A nanobody against a thermonuclease family protein

The target was a thermonuclease family protein from Oricola cellulosilytica, or possibly one domain of it.

Target sequence: MPVCGSGRRFNCVVDGDTLWVDGEKIRVANIDAPEVRGRCGRESVLAAEATRRLGHLLDRKPISIRALGSDRFGRTLAVVATPDGDVGEALVRQQLAVRWRGRREPASTLCAG

Starting nanobody binder, numbered sequentially along the chain: QVQLVESGGGSVQAGGSLRLSCAASGVISSIPTLGWFRQAPGKQREFVAAIISSSSVTYYADSVKGRFTITRDNAKNTMYLQMDSLKPEDTAVYYCNALRFTEYGTVYDYWGQGTQVTVSS

Modelled complex:
């Protein structure tokens, strides 16, 4: 799945926890990925890799979406899976996302070095 | 429990090349993110390059892209930074880094002692 461009979004990855599937904006449930506009070079690197990995996990595979609701920004909160498994769990296992515990983890710990 | 030791620093004229090495006491293939940082006098430590262990994908700061190449040799448990077309602004202490973090976001950083690179005009 390609990274989203500036045009109409239909099937593309925004970042490590956000994508478009068939014109619907999806937030991957229960994880938090580094921000693409990170506070430092290291956060930006991890965000780029998380985005690339999400696109790779979904590339030319059937995508299953189990909707859990909407967030306050109107995105569909969902478990996203392929025949290879849950993509959110894959990103956590690869240390490209963390489990979300009701708040965003501070980016300053990634940038302390 | 990873210990990192840099070597290969030194002095070189502008346009020259150096190769830095980072020898590890732990298994570097098990560390998710390996990288190089640098710190010039009076400046903050800045990101230079990274390699992702699971994919072998590399990332570079814009200031070094096309001139520097990060690699690793898992059999020798060593990471390298090839620095070509060196400029006076590349003068800094260079640090190798190993990064992991927990599923809940606790960061574990391992740093080497640093090696001096000096580029004369």
């Amino acid at each position: 799945m390609p990274v989203c461009g500036s045009g109409r979004r239909f099937n593309c990855v925004v970042d490590g926890d956000t994508l478009w599937v068939d014109g619907e904006k999806i937030r991957v449930a229960n994880i938090d990925a580094p921000e693409v506009r990170g506070r430092c070079g290291r956060e930006s690197v991890l965000a780029a890799e998380a985005t690339r990995r999400l696109g790779h996990l979904l590339d030319r595979k059937p995508i299953s979406i189990r909707a859990l609701g909407s967030d306050r920004f109107g995105r569909t909160l969902a478990v996203v899976a392929t025949p290879d498994g849950d993509v959110g769990e894959a990103l956590v296992r690869q240390q490209l996302a963390v489990r979300w515990r009701g708040r965003r983890e501070p980016a300053s710990t990634l940038c302390a070095g | 429990q990873v210990q990192l030791v840099e070597s290969g620093g030194g002095s070189v004229q502008a346009g020259g090349s150096l190769r830095l090495s980072c020898a590890a006491s732990g298994v570097i293939s098990s560390i998710p993110t390996l990288g190089w940082f640098r710190q010039a006098p009076g400046k903050q430590r800045e990101f230079v390059a990274a390699i992702i262990s699971s994919s072998s994908v590399t990332y570079y700061a814009d200031s070094v892209k096309g001139r520097f190449t990060i690699t690793r040799d898992n059999a020798k448990n060593t990471m390298y930074l090839q620095m070509d077309s060196l400029k006076p602004e590349d003068t800094a202490v260079y640090y190798c880094n190993a990064l992991r973090f927990t599923e809940y976001g606790t960061v574990y950083d391992y740093w080497g002692q640093g090696t001096q690179v000096t580029v004369s005009s």

All structures and binding outcomes here were computed predictions, and none was measured in an assay.

The first variant changed the binder's Ile52 to Val, Val57 to Ile and Val107 to Leu. The original residues lay against target Glu49, target Arg52, and target Thr109 and Leu110, respectively. Applied to this binder, the substitutions were predicted to be highly detrimental to binding. No reliable bound arrangement emerged, so the loss from these conservative changes went unexplained.

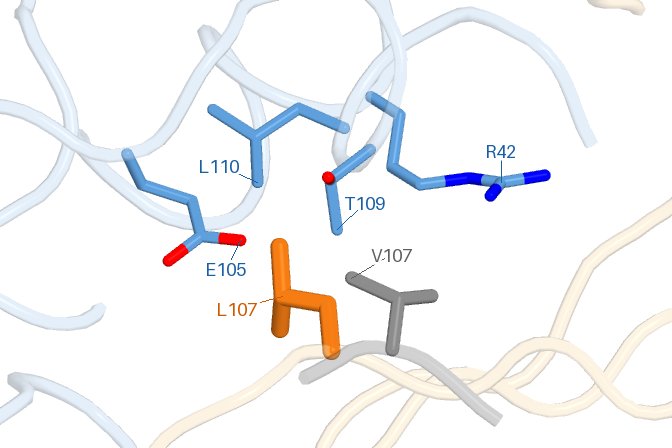
Val107 to Leu near target Thr109 and Leu110, with the old side chain gray, the new one orange and target residues blue. Dashes in these pictures mark polar contacts in a single prediction; the text goes by what most predictions agree on, which may be fewer bonds.

Leu99 to Phe altered a CDR3 residue that rested on target Arg42. Carrying it, the binder was essentially unchanged in predicted binding, and the starting design was retained. The ring reached target Leu46 and Leu110 as well as Arg42, and binder Phe101 added contacts with target Leu96 and Ala97. The site apparently had room for a ring, although more contact brought no advantage.

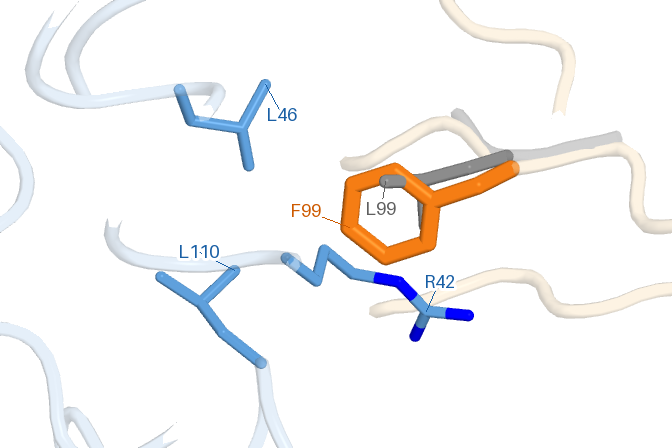
Leu99 to Phe beside target Arg42, Leu46 and Leu110.

Ser54 to Ala, Tyr59 to His and Tyr104 to Thr came next. Ser54 had grazed target Gln94, Tyr59 had covered target Val45, Ala48 and Glu49 while hydrogen bonding to Glu49, and Tyr104 had lain against target Arg99 and Arg101. With these substitutions, recognition of the target was expected to deteriorate sharply. The complex could not be modelled with confidence. Losing two broad tyrosine rings was a plausible cause, though neither loss was isolated.

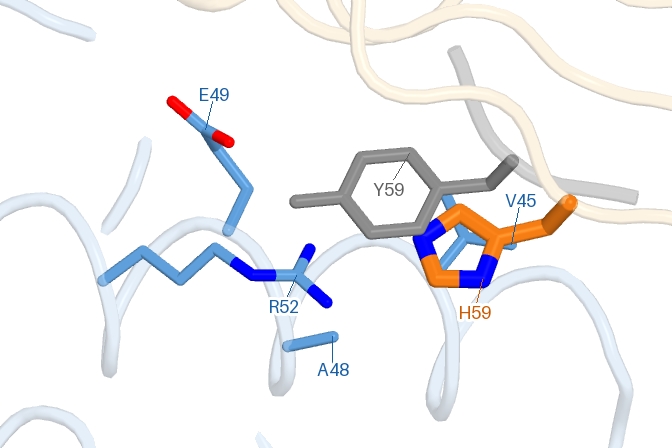
Tyr59 to His beside target Val45, Ala48 and Glu49.

Another variant combined Ser55 to Asn, Gly105 to Leu and Asp109 to Tyr. Ser55 had hydrogen bonded to target Glu49 and Arg52, Gly105 had brushed target Val98 and Thr109, and Asp109 had formed a salt bridge with target Arg42. The computed effect on binding was strongly unfavorable, with no dependable placement on the target. Tyrosine could not supply the charge that paired with Arg42, but the other substitutions may also have contributed.

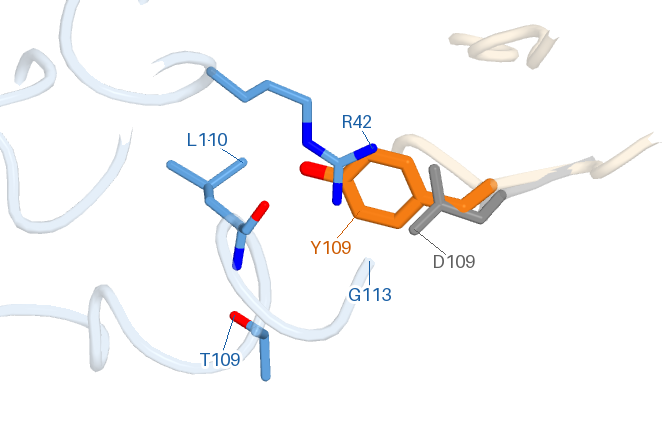
Asp109 to Tyr, overlaid on the earlier pose, near target Arg42.

Phe101 to Asn was tested alone. The binder's ring had packed against target Gln95 and Val98, and its backbone had hydrogen bonded to Gln95. The substitution was predicted to be severely detrimental to binding, and no convincing complex formed. Since asparagine could in principle make the same backbone bond, the short, polar side chain probably failed to cover the largely nonpolar surface around target Val98.

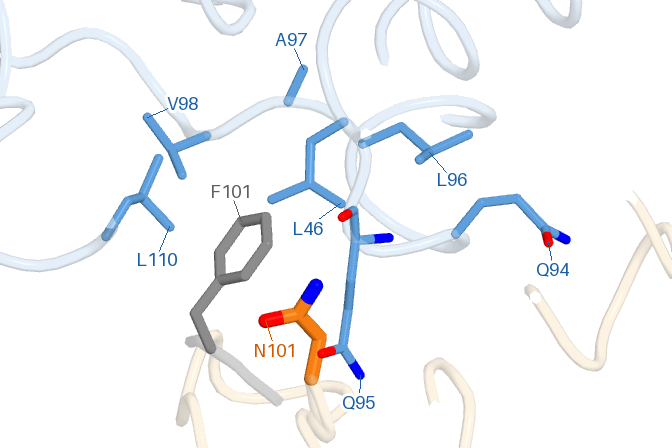
Phe101 to Asn, overlaid on the earlier pose, near target Gln95, Leu96 and Val98.

Tyr104 to Phe, Gly105 to Arg and Val107 to Ser altered a stretch of CDR3 that had touched target Arg99 and Arg101, Val98 and Thr109, and Thr109 and Leu110, respectively. Relative to the best design so far, the binder was greatly impaired in predicted binding. Its position became uncertain. A long side chain replacing glycine might have crowded the target or strained the loop, though this was not tested separately.

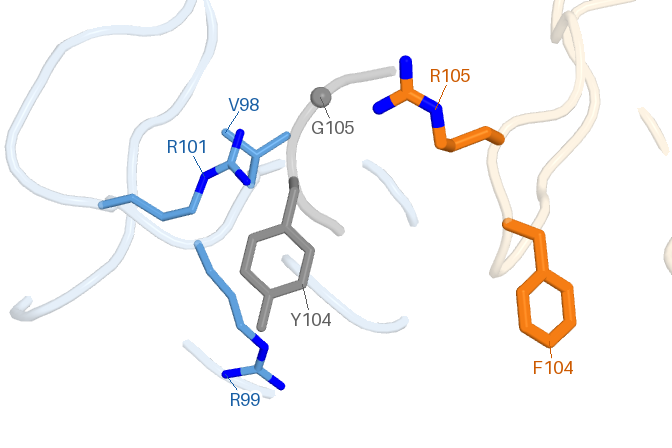
Gly105 to Arg and Tyr104 to Phe, overlaid on the earlier pose, near target Val98, Arg99 and Arg101.

Ile52 to Val was then joined with Glu103 to Trp and Tyr104 to Leu. Ile52 had touched target Glu49, and Tyr104 target Arg99 and Arg101, while Glu103 had held target Arg99 through a salt bridge and a backbone hydrogen bond. Recognition was expected to deteriorate greatly, and no trustworthy pose was found. The pair of arginines had lost both a countercharge and a flat ring, which together could explain the result.

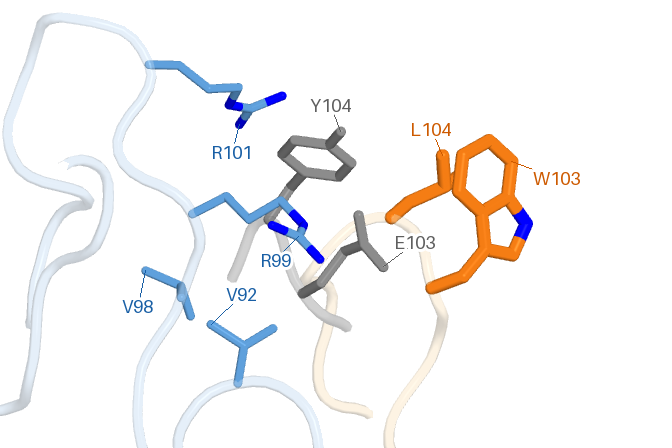
Glu103 to Trp and Tyr104 to Leu, overlaid on the earlier pose, near target Arg99 and Arg101.

Tyr104 to Phe, by itself, removed only the hydroxyl from the ring lying against target Arg99 and Arg101. Its computed effect on binding was roughly null, and tyrosine was kept. Phenylalanine maintained both contacts, suggesting that the hydroxyl was dispensable. Aromatic faces commonly pair well with arginine's flat, positive guanidinium group. The earlier loss involving this substitution therefore probably depended on the changes at binder positions 105 or 107.

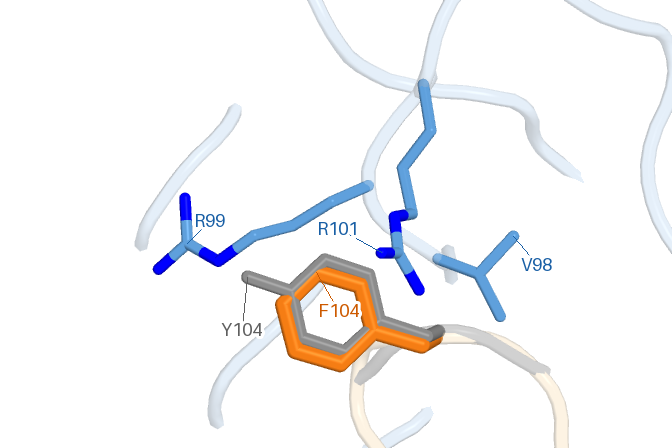
Tyr104 to Phe beside target Arg99 and Arg101.

Ile52 to Thr, Phe101 to Gln and Tyr104 to Arg put polar groups where the binder had packed against target Glu49, Gln95 and Val98, and Arg99 and Arg101, respectively. The set was predicted to be very detrimental to binding and gave no credible complex. Reduced nonpolar coverage and a positive charge beside two target arginines were both possible causes.

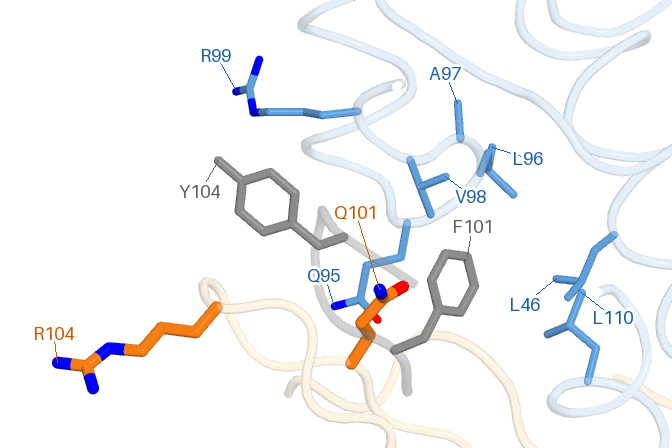
Tyr104 to Arg and Phe101 to Gln, overlaid on the earlier pose, near target Gln95, Val98 and Arg99.

Leu99 to Glu placed an acid at the binder position that packed against target Arg42. Carrying it, the binder was heavily impaired in predicted binding and could not be placed reliably. Despite the nearby positive charge, the site seemed to require a hydrophobic residue, consistent with its tolerance of phenylalanine. A carboxylate near target Leu46 would be costly to strip of water, and binder Asp109 already paired with the arginine.

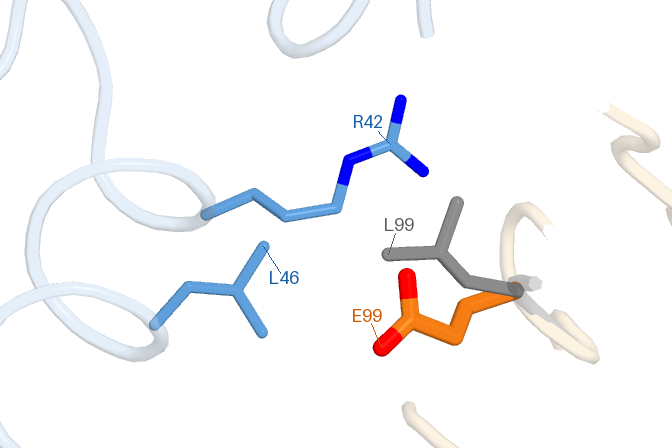
Leu99 to Glu, overlaid on the earlier pose, near target Arg42 and Leu46.

Val57 to Tyr, Tyr59 to Phe and Leu99 to Trp were made together. Val57 had touched target Arg52, Leu99 target Arg42, and Tyr59 target Val45, Ala48 and Glu49. Recognition was expected to deteriorate steeply, and the bound geometry was left uncertain. Phenylalanine lacked the hydroxyl for hydrogen bonding to target Glu49, and tryptophan may have exceeded the space available at position 99.

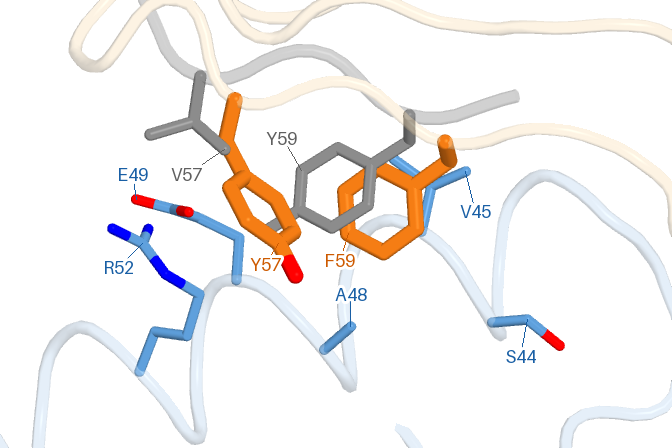
Tyr59 to Phe and Val57 to Tyr near target Val45, Glu49 and Arg52.

Pro32 to His, Tyr59 to Trp and Tyr104 to Trp enlarged a residue in each binding loop. These had met target Gln95, the helix bearing target Glu49, and target Arg99 and Arg101, respectively. The computed effect on binding was highly unfavorable, with no well-defined complex. The larger rings may have fitted poorly, but no single substitution could be blamed.

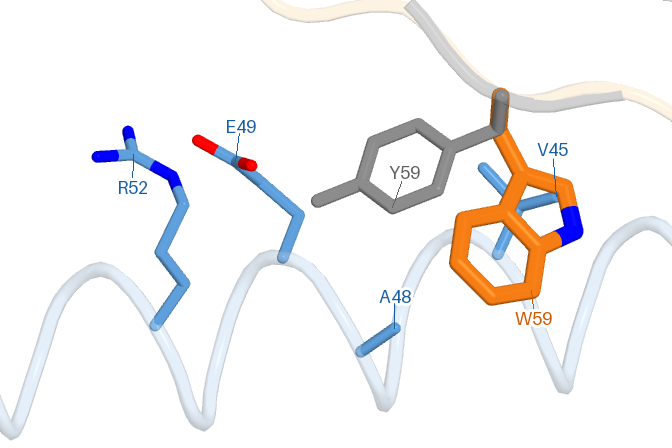
Tyr59 to Trp, overlaid on the earlier pose, near target Val45, Ala48 and Glu49.

Val57 to Tyr was next made alone, at the CDR2 position touching target Arg52. It was predicted to be about neutral for binding and was not kept. Tyrosine still packed against that arginine and found no new partner. The position seemed tolerant of size, which pointed to binder positions 59 or 99 in the earlier combination containing this substitution.

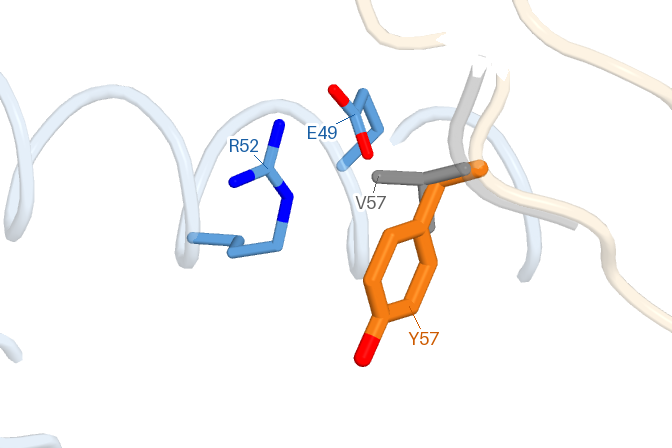
Val57 to Tyr beside target Glu49 and Arg52.

Ile52 to Phe, Val57 to Ser and Phe101 to Arg replaced residues that had packed against target Glu49, Arg52, and Gln95 and Val98, respectively. Carrying all three, the binder was improved in predicted binding and became the best design so far. Phe52 spread across target Val45, Leu46, Glu49 and Leu96, and Ser57 hydrogen bonded to target Glu49 and Arg52. Binder Arg101 kept the backbone bond to target Gln95 and reached target Leu110, its long chain perhaps providing coverage that asparagine could not. Broader hydrophobic packing and added polar bonds probably helped, although the credit could not be divided.

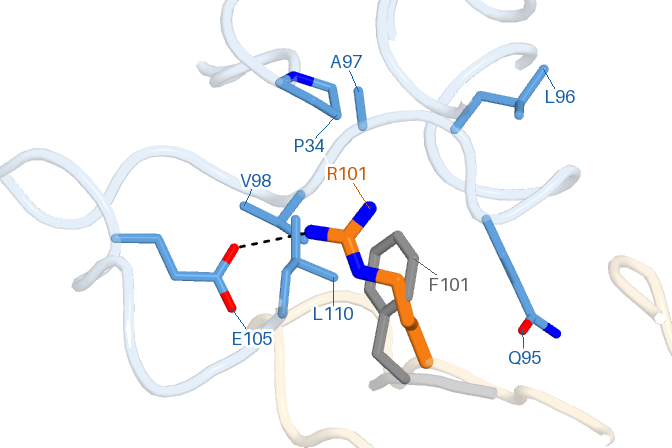
Phe101 to Arg among target Gln95, Val98, Glu105 and Leu110.

On that new background came Pro32 to Leu, Ser53 to Leu and Leu99 to Phe. Pro32 had touched target Gln95, Ser53 had no persistent partner, and Leu99 now lay against target Arg42 and Leu46. Recognition was expected to improve, and all three were carried forward. Leu32 reached target Leu96 as well as Gln95, Phe99 kept the same partners, and Leu53 made no steady contact. Binder Ser30 and Arg101 gained hydrogen bonds to target Gln95, and Arg101 also met target Val98, while binder Phe37 lost contact with target Arg42. A closer fit around target Gln95 was a plausible reason for the gain.

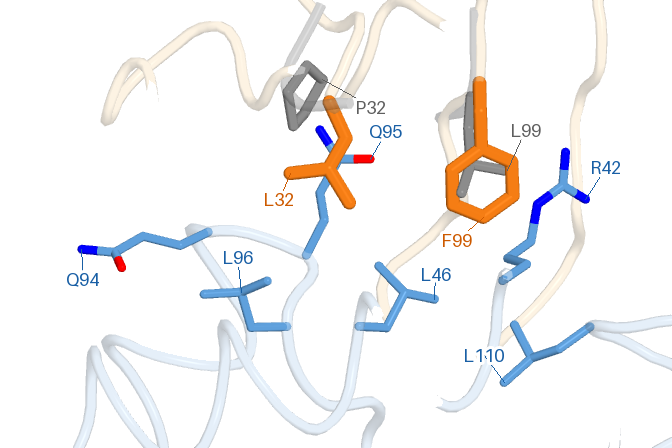
Leu99 to Phe and Pro32 to Leu near target Arg42, Leu46, Gln95 and Leu96.

Phe52 to Ser, Ser55 to Asn and Arg101 to Gln followed. Phe52 had covered the patch around target Leu46 and Leu96, and Ser55 had hydrogen bonded to target Glu49. Binder Arg101 had engaged target Gln95, Val98 and Leu110 and formed a salt bridge with target Glu105. The computed effect on binding was strongly unfavorable, leaving no reliable pose. Losing both the ring and the charge pair may have been responsible.

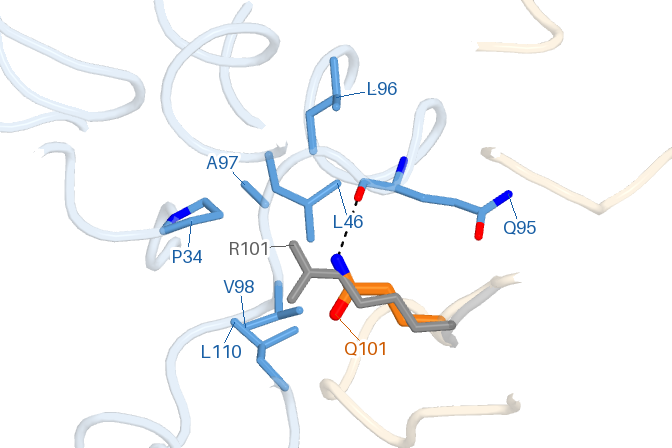
Arg101 to Gln near target Gln95, Val98 and Leu110.

Leu32 to Pro and Leu53 to Ser, both reversions, were combined with Phe52 to Ala. Leu32 had touched target Gln95 and Leu96, Leu53 nothing consistently, and Phe52 target Val45, Leu46, Glu49 and Leu96. The set was predicted to be detrimental to binding and was discarded. Pro32 retained only target Gln95 and Ala52 only target Glu49. Binder Ser54 gained a hydrogen bond to that glutamate and Ser53 grazed it, while Tyr59 stopped packing against it. The new polar contact apparently did not repay the lost hydrophobic coverage.

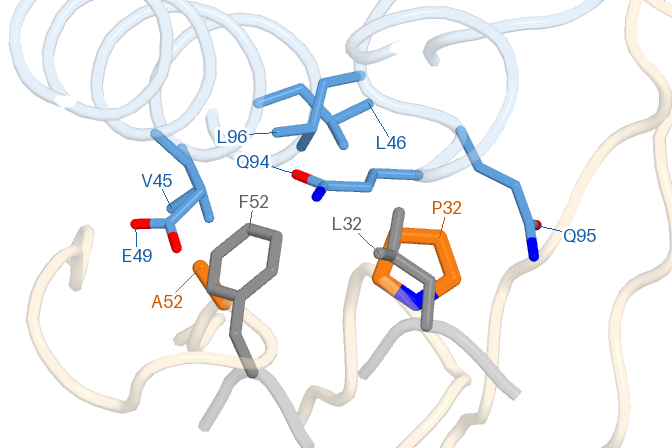
Phe52 to Ala and Leu32 to Pro near target Val45, Leu46, Glu49, Gln95 and Leu96.

Leu34 to Val shortened a CDR1 residue with no lasting target contact. Against the best design so far, the binder was about unchanged in predicted binding, and leucine stayed. Valine also made no steady contact, so the position probably had little direct role in recognition.

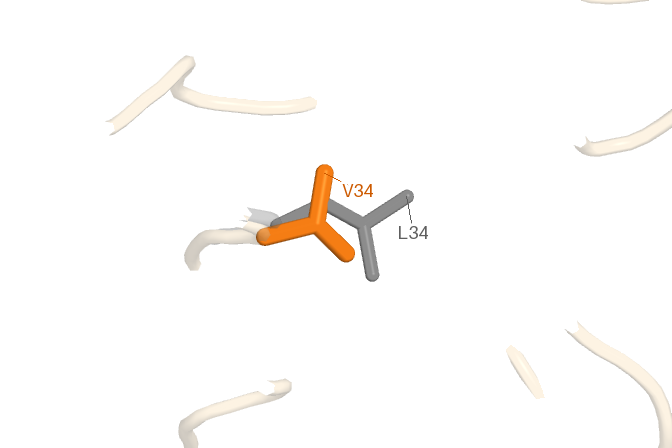
Leu34 to Val, with no target residue close enough to be drawn.

Val107 to Gly removed a CDR3 side chain that lay against target Thr109. Recognition was expected to improve, and the substitution was kept. Glycine only skimmed Thr109, and binder Leu32 lost target Leu96, but framework residues Phe37 and Phe47 gained contact with target Arg42, and Phe37 also with target Ala112. Glycine's small size or backbone freedom may have let the framework settle closer. Leucine and serine had been tried here only in combinations, so their separate effects remained unknown.

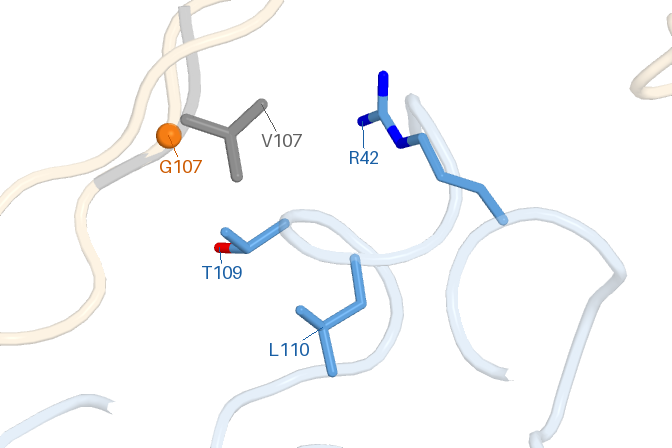
Val107 to Gly near target Arg42, Thr109 and Leu110.

This variant was the best overall, with a confidently modelled interface and far better predicted binding than the start. Its substituted positions were Leu32, Phe52, Leu53, Ser57, Phe99, Arg101 and Gly107.

Final sequence: QVQLVESGGGSVQAGGSLRLSCAASGVISSILTLGWFRQAPGKQREFVAAIFLSSSSTYYADSVKGRFTITRDNAKNTMYLQMDSLKPEDTAVYYCNAFRRTEYGTGYDYWGQGTQVTVSS

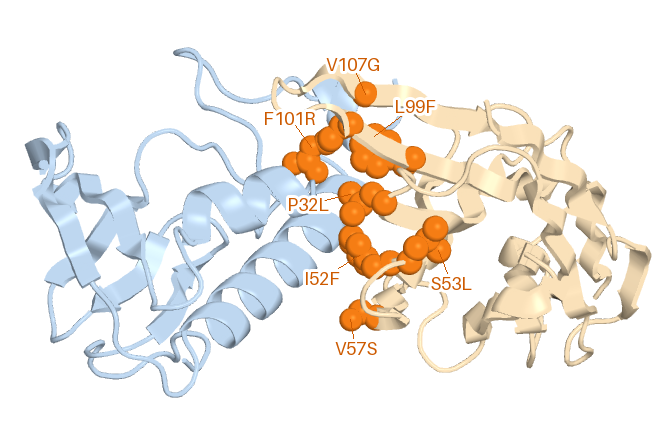
The final complex, with the target pale blue, the binder pale orange and side chains differing from the start as orange spheres.

The predictions favored hydrophobic coverage of target Val45, Leu46 and Leu96 and of the flank of target Arg42, supplied by binder Phe52, leucine or phenylalanine at 99, and framework Phe37 and Phe47. Around this patch they favored matched polar partners: binder Ser55, Ser57 and Tyr59 for target Glu49, Asp109 for target Arg42, and Glu103 with tyrosine or phenylalanine at 104 for target Arg99 and Arg101. Binder position 101 appeared to need a large side chain, either phenylalanine or arginine, beside its backbone bond to target Gln95. Leucine at 32 accompanied a gain, and glycine was preferred to valine at 107.

The clearest choices to avoid were glutamate at binder position 99 and asparagine at 101, each predicted to be very damaging alone. Shrinking 52, replacing Tyr59, removing the ring at 104, enlarging Gly105 and dropping either acid at 103 or 109 were also disfavored, although only within combined substitutions.